Designing a minibinder against an HTH bat-type domain protein

The site on this HTH bat-type domain-containing protein from Candidatus Pacearchaeota poses a problem of mixed chemistry: a binder must cover hydrophobic side chains while satisfying the charges and backbone groups among them. All structures and effects on binding described here are computed, not measured.

Target: MWNLKFKVLNKDSIYTLLTVKYKVVDFLYPLDYYKKDGKIVILGIHLLEGEENEKKKFIEKLKNNRKVKKFEQNGNHLVTSIVEEEEFYELLFAAELYHVSPVLIKEGYEEWNIGSFDRKILENIIKSIEKWKDKFPEFELKSIAKTMLEEIHFPKIKPKLPEMQKKSFDLALKRGYYTWPRKISLVGLAKELNVSTATFHENLRKAESKLLPFFC

Starting minibinder, 63 residues: NIEELRYLLFIVHAHIQFLEALLRNGDDDDDDEEYRAFVRRALEKYKAKRRALQRRIEEEERQ

Co-folded model of the target and the binder:
Amino acid sequence: MWNLKFKVLNKDSIYTLLTVKYKVVDFLYPLDYYKKDGKIVILGIHLLEGEENEKKKFIEKLKNNRKVKKFEQNGNHLVTSIVEEEEFYELLFAAELYHVSPVLIKEGYEEWNIGSFDRKILENIIKSIEKWKDKFPEFELKSIAKTMLEEIHFPKIKPKLPEMQKKSFDLALKRGYYTWPRKISLVGLAKELNVSTATFHENLRKAESKLLPFFC
Amino acid sequence: NIEELRYLLFIVHAHIQFLEALLRNGDDDDDDEEYRAFVRRALEKYKAKRRALQRRIEEEERQ
Repeated sequence: MWNLKFKVLNKDSIYTLLTVKYKVVDFLYPLDYYKKDGKIVILGIHLLEGEENEKKKFIEKLKNNRKVKKFEQNGNHLVTSIVEEEEFYELLFAAELYHVSPVLIKEGYEEWNIGSFDRKILENIIKSIEKWKDKFPEFELKSIAKTMLEEIHFPKIKPKLPEMQKKSFDLALKRGYYTWPRKISLVGLAKELNVSTATFHENLRKAESKLLPFFC
Repeated sequence: NIEELRYLLFIVHAHIQFLEALLRNGDDDDDDEEYRAFVRRALEKYKAKRRALQRRIEEEERQ
């Protein structure tokens, strides 16, 4: 498989501008798009890294932006649908294209790592970036080469948990229930949530049954 | 090279599971049928990618 790695300054991207204003790193998976009313709507998943207060500010500005058509927070990730007018983005969703790692958005730059069995698909993306110099005033081609399996970041997509299951699991993590040795008992955790030990254990077991398959 | 294909298959499978979860959890808002249709189309696209990768893996295993 051929692999294209490049870095761009994206002048008009809401995501890149927010990573300049707030000390947040955005790991973006652009999934797919559709057309509506002569525009393009793009679905993406975000994992944010940074100080919690900075992430809250980033999220507030993102969700209130007029280009954001849908916004959800599911566990440790955000889901967005964003309206774009640029035909360039259609190239990023070609059937022959694989996003090998998330788009790394940091300090106003986007780092892309994409693969295809057809080198021409990757070459067309490079040509399109050069055509759109007003949008991408800085472009750095890192490599175009045969793919090597290295440094691949995979988004941790957690299942949505019912509120009490999420609260029970989060408290168990915070209080050291999962440390070696344990720092708290089920009885202690149940007291903190003001529920019976049986109720706490049931919620914790249900949370574990949903989360553990993502580690196998 | 088969390791690359298995890794891509894992990525595509993870995206399929996420898209399926969006359909299960998104039923609370019936006025967004266009969004749900979008998610279903994306799901079918990723399922097609999975089938293509599976065929490539089978081809490599015959060699």

The binder meets the target with two helices and their connecting loop. Every substitution is made in the binder, and the starting design is the first running best.

Step 1. Glutamate goes in place of Asp32, tyrosine in place of Phe38 and alanine in place of Leu53. On the target, the originals respectively pair with Lys70, rest on strands and touch Tyr98 and Phe117. This variant is a weaker predicted binder and is dropped. Its placement is too uncertain to show why.

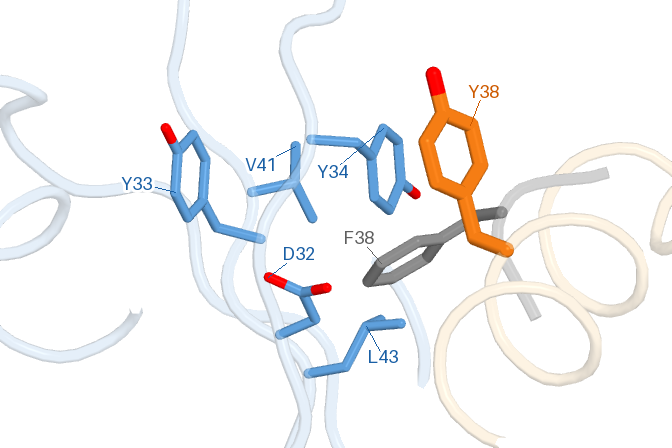
Tyrosine (orange, new) in place of Phe38 (gray, old), with target Tyr33, Tyr34 and Leu43 in blue. In every panel, a dashed line is a polar contact in that particular model; the text goes by what most predictions agree on, which may be fewer bonds.

Step 2. Next come tyrosine in place of Glu4, which touches target Thr147 and Leu149, and leucine in place of Lys49, which hydrogen-bonds to the target backbone at Ala95 and Leu97. The computed verdict is strongly unfavorable. No reliable complex emerges, though leucine's inability to make those bonds may contribute.

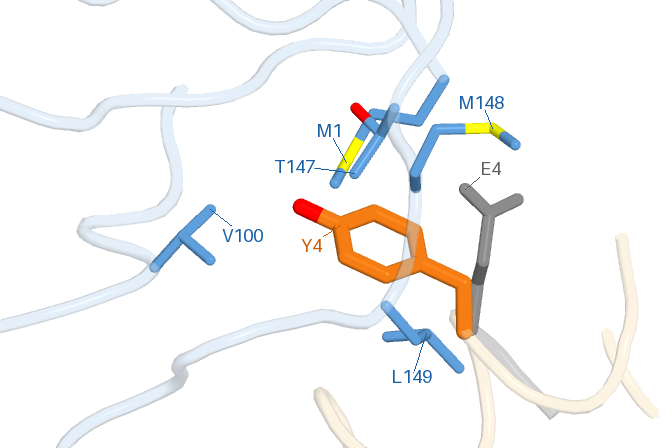
Tyrosine in place of Glu4, overlaid on the earlier pose near target Thr147 and Leu149.

Step 3. Alanine goes in place of Val12, against target Tyr98, and tyrosine in place of Lys45, which links target Asp32 and the Phe93 backbone. The pair is predicted to weaken binding greatly. The binding geometry is unresolved, so the lost positive charge is only a suspect.

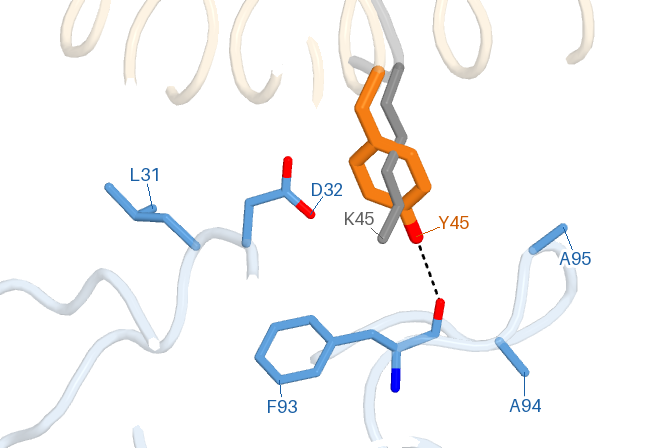
Tyrosine in place of Lys45, near target Asp32 and Phe93.

Step 4. Methionine goes in place of Phe10, a first-helix ring lying against target Phe154. Modelled complex formation seems essentially unaffected, and the starting design stays. Methionine only grazes target Lys156, suggesting that the ring contributes little in this pose.

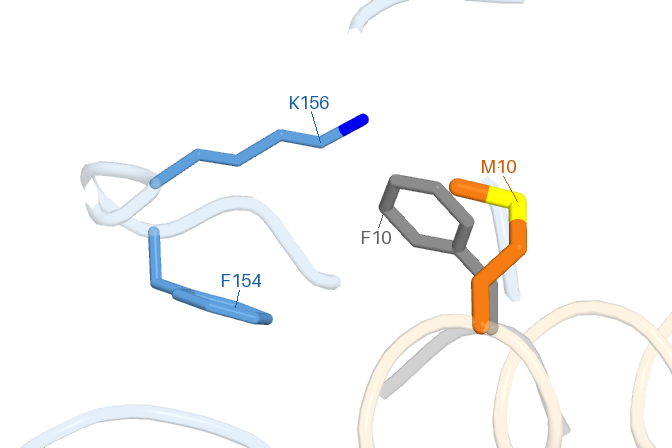
Methionine in place of Phe10, near target Phe154 and Lys156.

Step 5. The first helix takes phenylalanine in place of His15 and leucine in place of Phe18. Both originals touch target Leu31, and Phe18 also reaches target Ile45, His77, Val79 and Ile157. Predicted engagement intensifies, making this the running best. Phe15 meets target Leu31, His99 and Phe154, while Leu18 meets target Ile45, Pro155 and Ile157. Together they probably distribute hydrophobic bulk better.

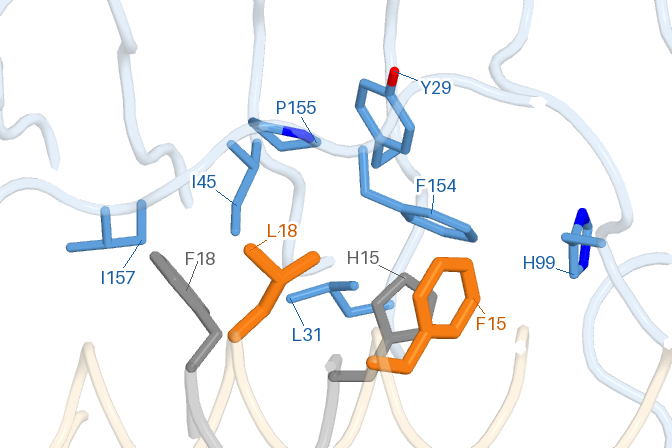
Phenylalanine in place of His15 and leucine in place of Phe18, among target Leu31, Ile45, Phe154 and Ile157.

Step 6. Leucine goes in place of Phe38, which reaches from the second helix across target Asp32 to Tyr34 and Val41 to Leu43. The result is a weaker predicted binder than the running best. Leucine no longer reaches target Val41 or Ile42, so a broad ring apparently covers these strands better.

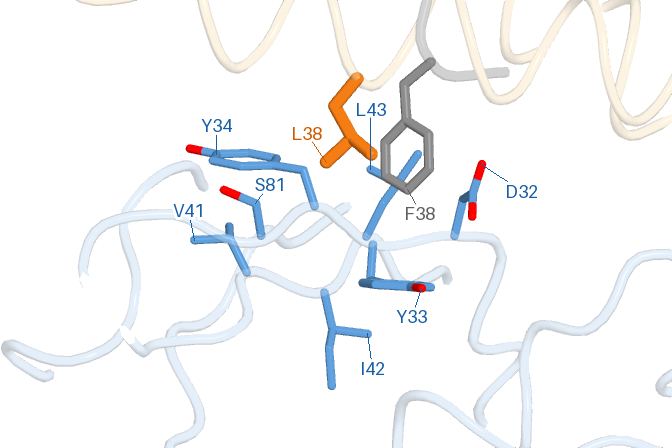
Leucine in place of Phe38, near target Tyr34, Val41 and Ile42.

Step 7. Tyrosine in place of Lys45, the partner of target Asp32, now accompanies threonine in place of Arg56, which leans on target Phe117. The computed verdict is heavily unfavorable. The binder cannot be placed reliably, and the echo of step 3 implicates Tyr45 without isolating it.

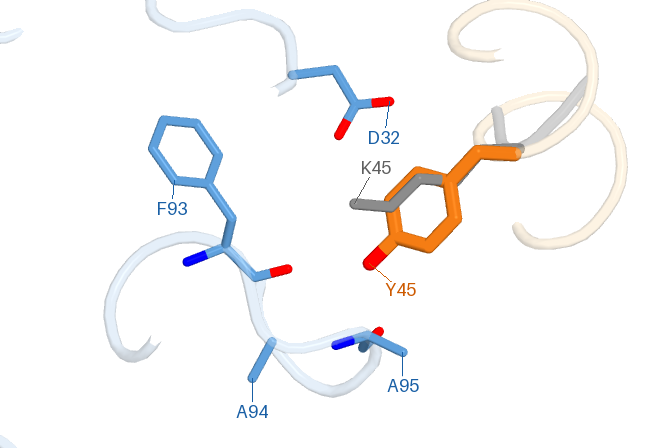
Tyrosine in place of Lys45, overlaid on the earlier pose near target Asp32 and Phe93.

Step 8. Valine goes in place of both the strand-covering Phe38 and Arg41, which brushes target Tyr34. The pair is predicted to weaken binding. The binder shifts, with Val38 touching only target Tyr34 and Val41 skimming target Asp32. Again, a smaller side chain at 38 probably leaves the strands poorly covered.

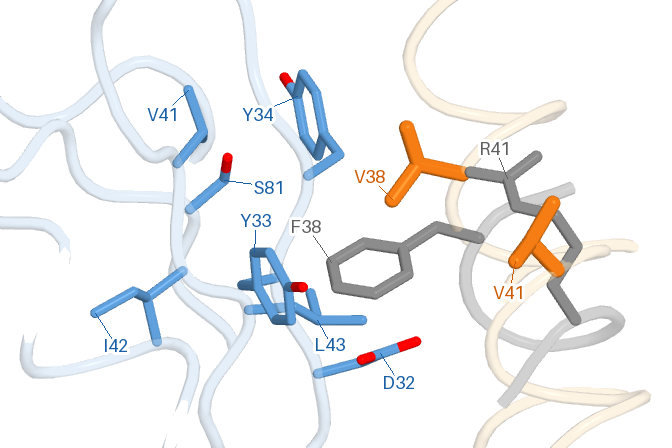
Valine in place of Phe38 and Arg41, near target Asp32, Tyr34 and Leu43.

Step 9. Lysine goes in place of Tyr7, which contacts target Val100, Leu149 and Glu150. With it come glutamate in place of Gly26, which lacks a stable partner, and methionine in place of the salt-bridging Lys45. Modelled complex formation seems disfavored. Lys7 bonds to the backbone of target Leu149, and Glu26 stays free. Met45 still touches target Asp32 but loses lysine's polar bonds, a plausible cost.

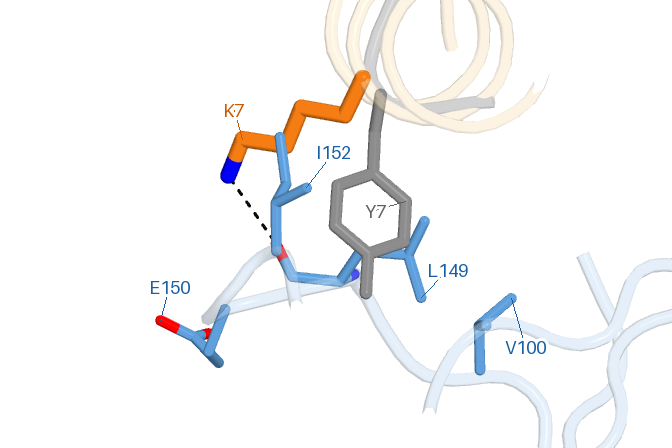
Lysine in place of Tyr7, near target Val100, Leu149 and Ile152.

Step 10. Leucine goes in place of Glu4, asparagine in place of Asp32 and tryptophan in place of Tyr35. The first original contacts target Met1, the others target Lys70. Predicted engagement persists about unchanged, and the substitutions are not kept. Trp35 spreads over target Leu43, Lys70, Val79 and Ser81, perhaps offsetting the hydrogen bond and salt bridge that Leu4 and Asn32 give up.

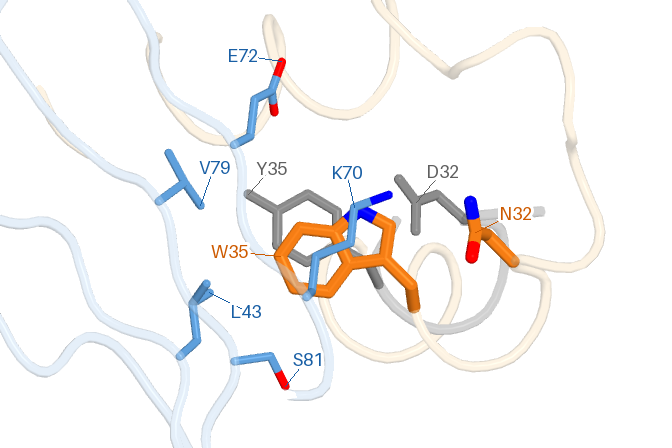
Tryptophan in place of Tyr35 and asparagine in place of Asp32, near target Leu43, Lys70 and Val79.

Step 11. Tryptophan goes in place of Leu8, nestled among target Met1, Tyr98 and Phe117. It joins methionine in place of Tyr46, bonded to the backbone of target Leu31, and valine in place of Arg56, beside target Phe117. This is a far weaker predicted binder, with no dependable pose. Crowding at position 8 or the missing tyrosine hydroxyl could be responsible.

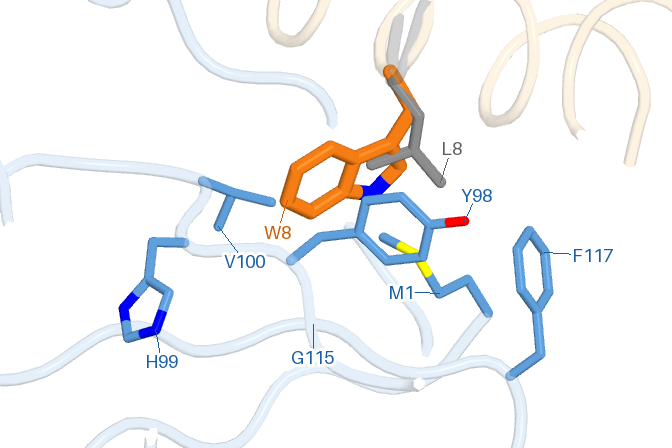
Tryptophan in place of Leu8, overlaid on the earlier pose near target Met1, Tyr98 and Phe117.

Step 12. Aspartate goes in place of Glu34, which engages target Tyr34, Lys36 and Lys69, and histidine in place of Lys45, which holds target Asp32 and Phe93. The computed verdict is unfavorable. The binder moves, its Asp34 retaining only target Lys36 and its His45 hydrogen-bonding to target Asp32 without a salt bridge. Shorter reach and reduced charge may both matter.

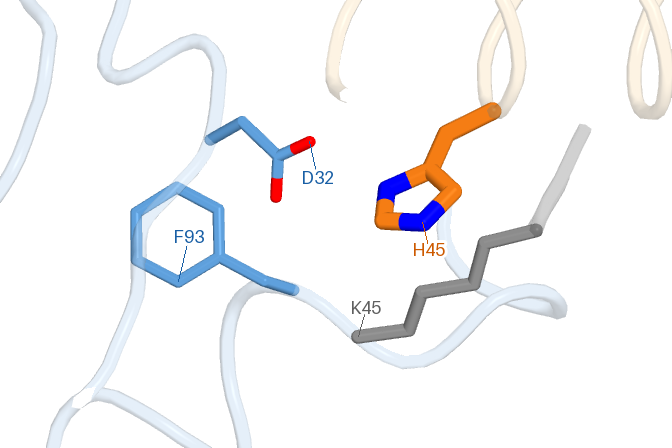
Histidine in place of Lys45, near target Asp32 and Phe93.

Step 13. Alanine goes in place of Gly26, late in the first helix and without a lasting target contact. It is predicted to strengthen binding and joins the running best. Alanine finds no partner either, so direct contacts do not explain the gain; it may steady the helix.

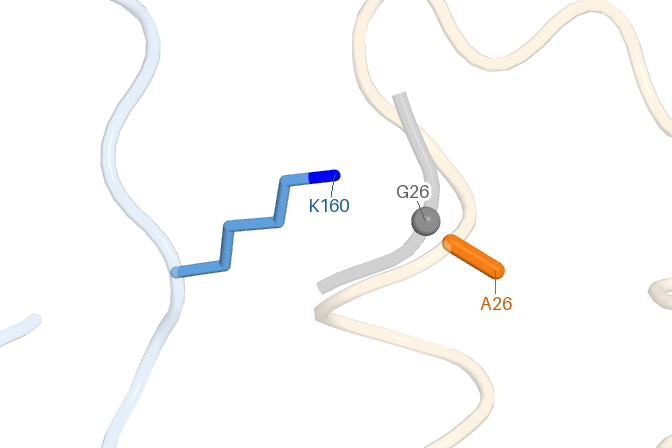
Alanine in place of Gly26, with target Lys160.

Step 14. Tyrosine goes in place of both Ile11 and Leu18, which touch hydrophobic patches around target Val100 and Ile45, and alanine in place of Glu34, paired with target Lys36 and Lys69. Predicted engagement wanes sharply. Tyr11 bonds to the backbone of target His99 and Tyr18 reaches target His77 and Val79, but Ala34 holds nothing and binder Asn25 loses backbone bonds to the target. These polar losses may outweigh the new contacts.

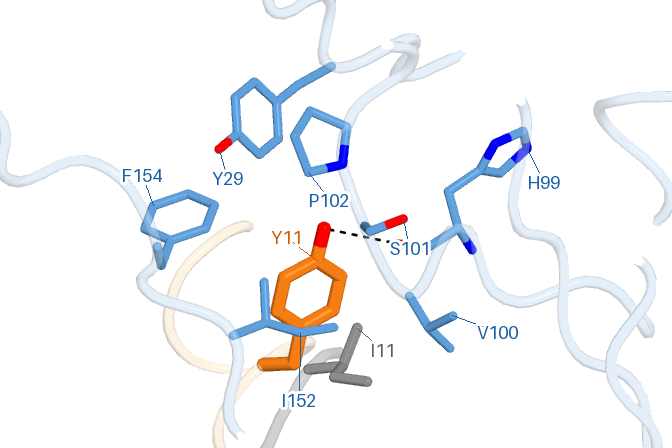
Tyrosine in place of Ile11, near target His99, Val100 and Phe154.

Step 15. Phenylalanine goes in place of Ala14, against target Phe154, and glutamine in place of Asn25, bonded to the target backbone at Lys158 and Lys160. The pair seems to disfavor modelled complex formation. In an altered pose, Phe14 merely brushes target Ile157 and Phe214, and Gln25 target Glu72 and Asn74. Such glancing contacts probably cannot replace the old ones.

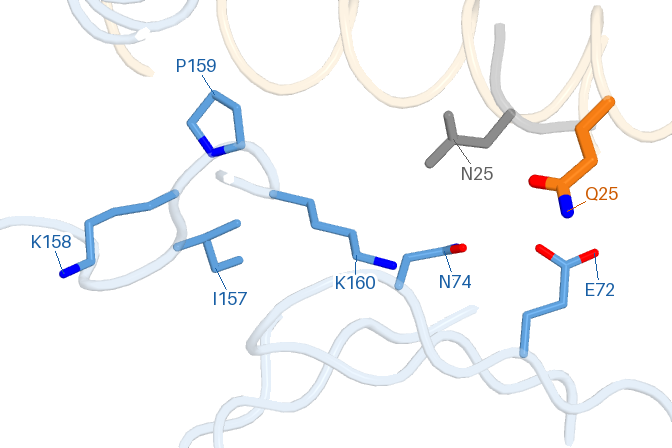
Glutamine in place of Asn25, with target Glu72, Asn74, Lys158 and Lys160.

Step 16. Glutamine goes in place of Ile11, arginine in place of Asn25 and tryptophan in place of Tyr35. On the target, the originals respectively touch the Val100 patch, Lys158 to Lys160, and Lys70. This variant is a stronger predicted binder and becomes the running best. The pose changes: Gln11 bonds to the backbone of target His99, Arg25 pairs with target Glu72, and Trp35 repeats its contacts from step 10. Polar pairing and broader packing may cooperate, but no substitution can be credited alone.

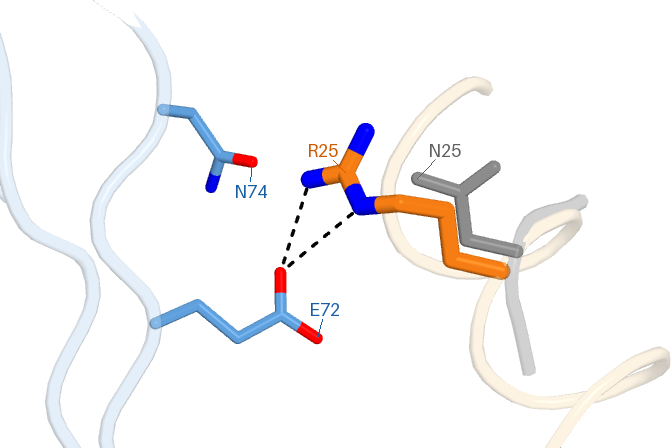
Arginine in place of Asn25, with the old binder overlaid on the new pose near target Glu72 and Asn74.

Step 17. Leucine goes in place of Ala42, against target Asp32, and phenylalanine in place of Leu53, against target Tyr98 and Phe117. The computed verdict is strongly unfavorable. Leu42 adds target Leu31, but Phe53 loses both partners, suggesting that the extra bulk fits poorly along the second helix.

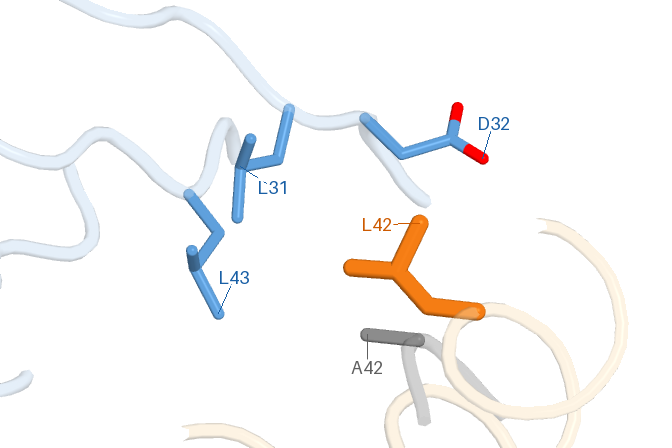
Leucine in place of Ala42, near target Leu31, Asp32 and Leu43.

The overall best design carries the substitutions of steps 5, 13 and 16. Its interface is confidently modelled, and its predicted binding is far better than the start's.

Final design: NIEELRYLLFQVHAFIQLLEALLRRADDDDDDEEWRAFVRRALEKYKAKRRALQRRIEEEERQ

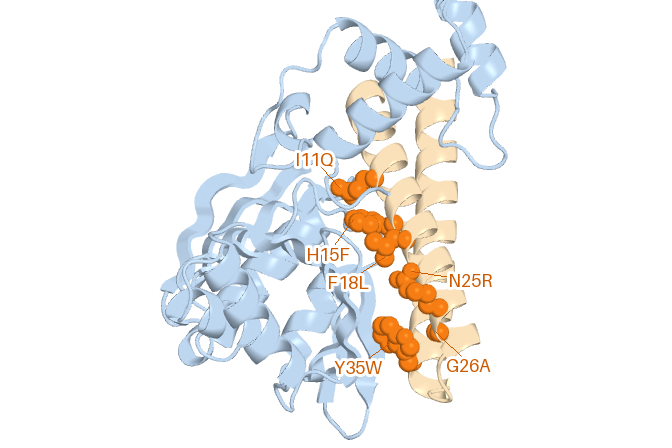
The final complex, with the target pale blue, the binder pale orange and side chains that differ from the start as orange spheres.

The predictions favor a hydrophobic face supported by polar anchors. On the binder's first helix, Phe15 and Leu18 cover the patch around target Ile45, Leu8 meets target Tyr98, and alanine is preferred to glycine at 26. In the final pose, binder Tyr7 and Phe10 also lie against the target's helices around Phe169 and Leu211, a role no step tests. Over the target's strands, the binder does best with phenylalanine at 38, while Trp35 is favored in company with hydrogen-bonding Gln11 and positively charged Arg25.

The predictions also favor long charged side chains on the binder: Glu34 for target Lys36 and Lys69, Lys45 for target Asp32, and Lys49 for the target backbone at Ala95 and Leu97. They discourage smaller aliphatic residues at binder position 38 and, on the evidence of combined substitutions only, removing those charged anchors or adding bulk at 8, 42 and 53.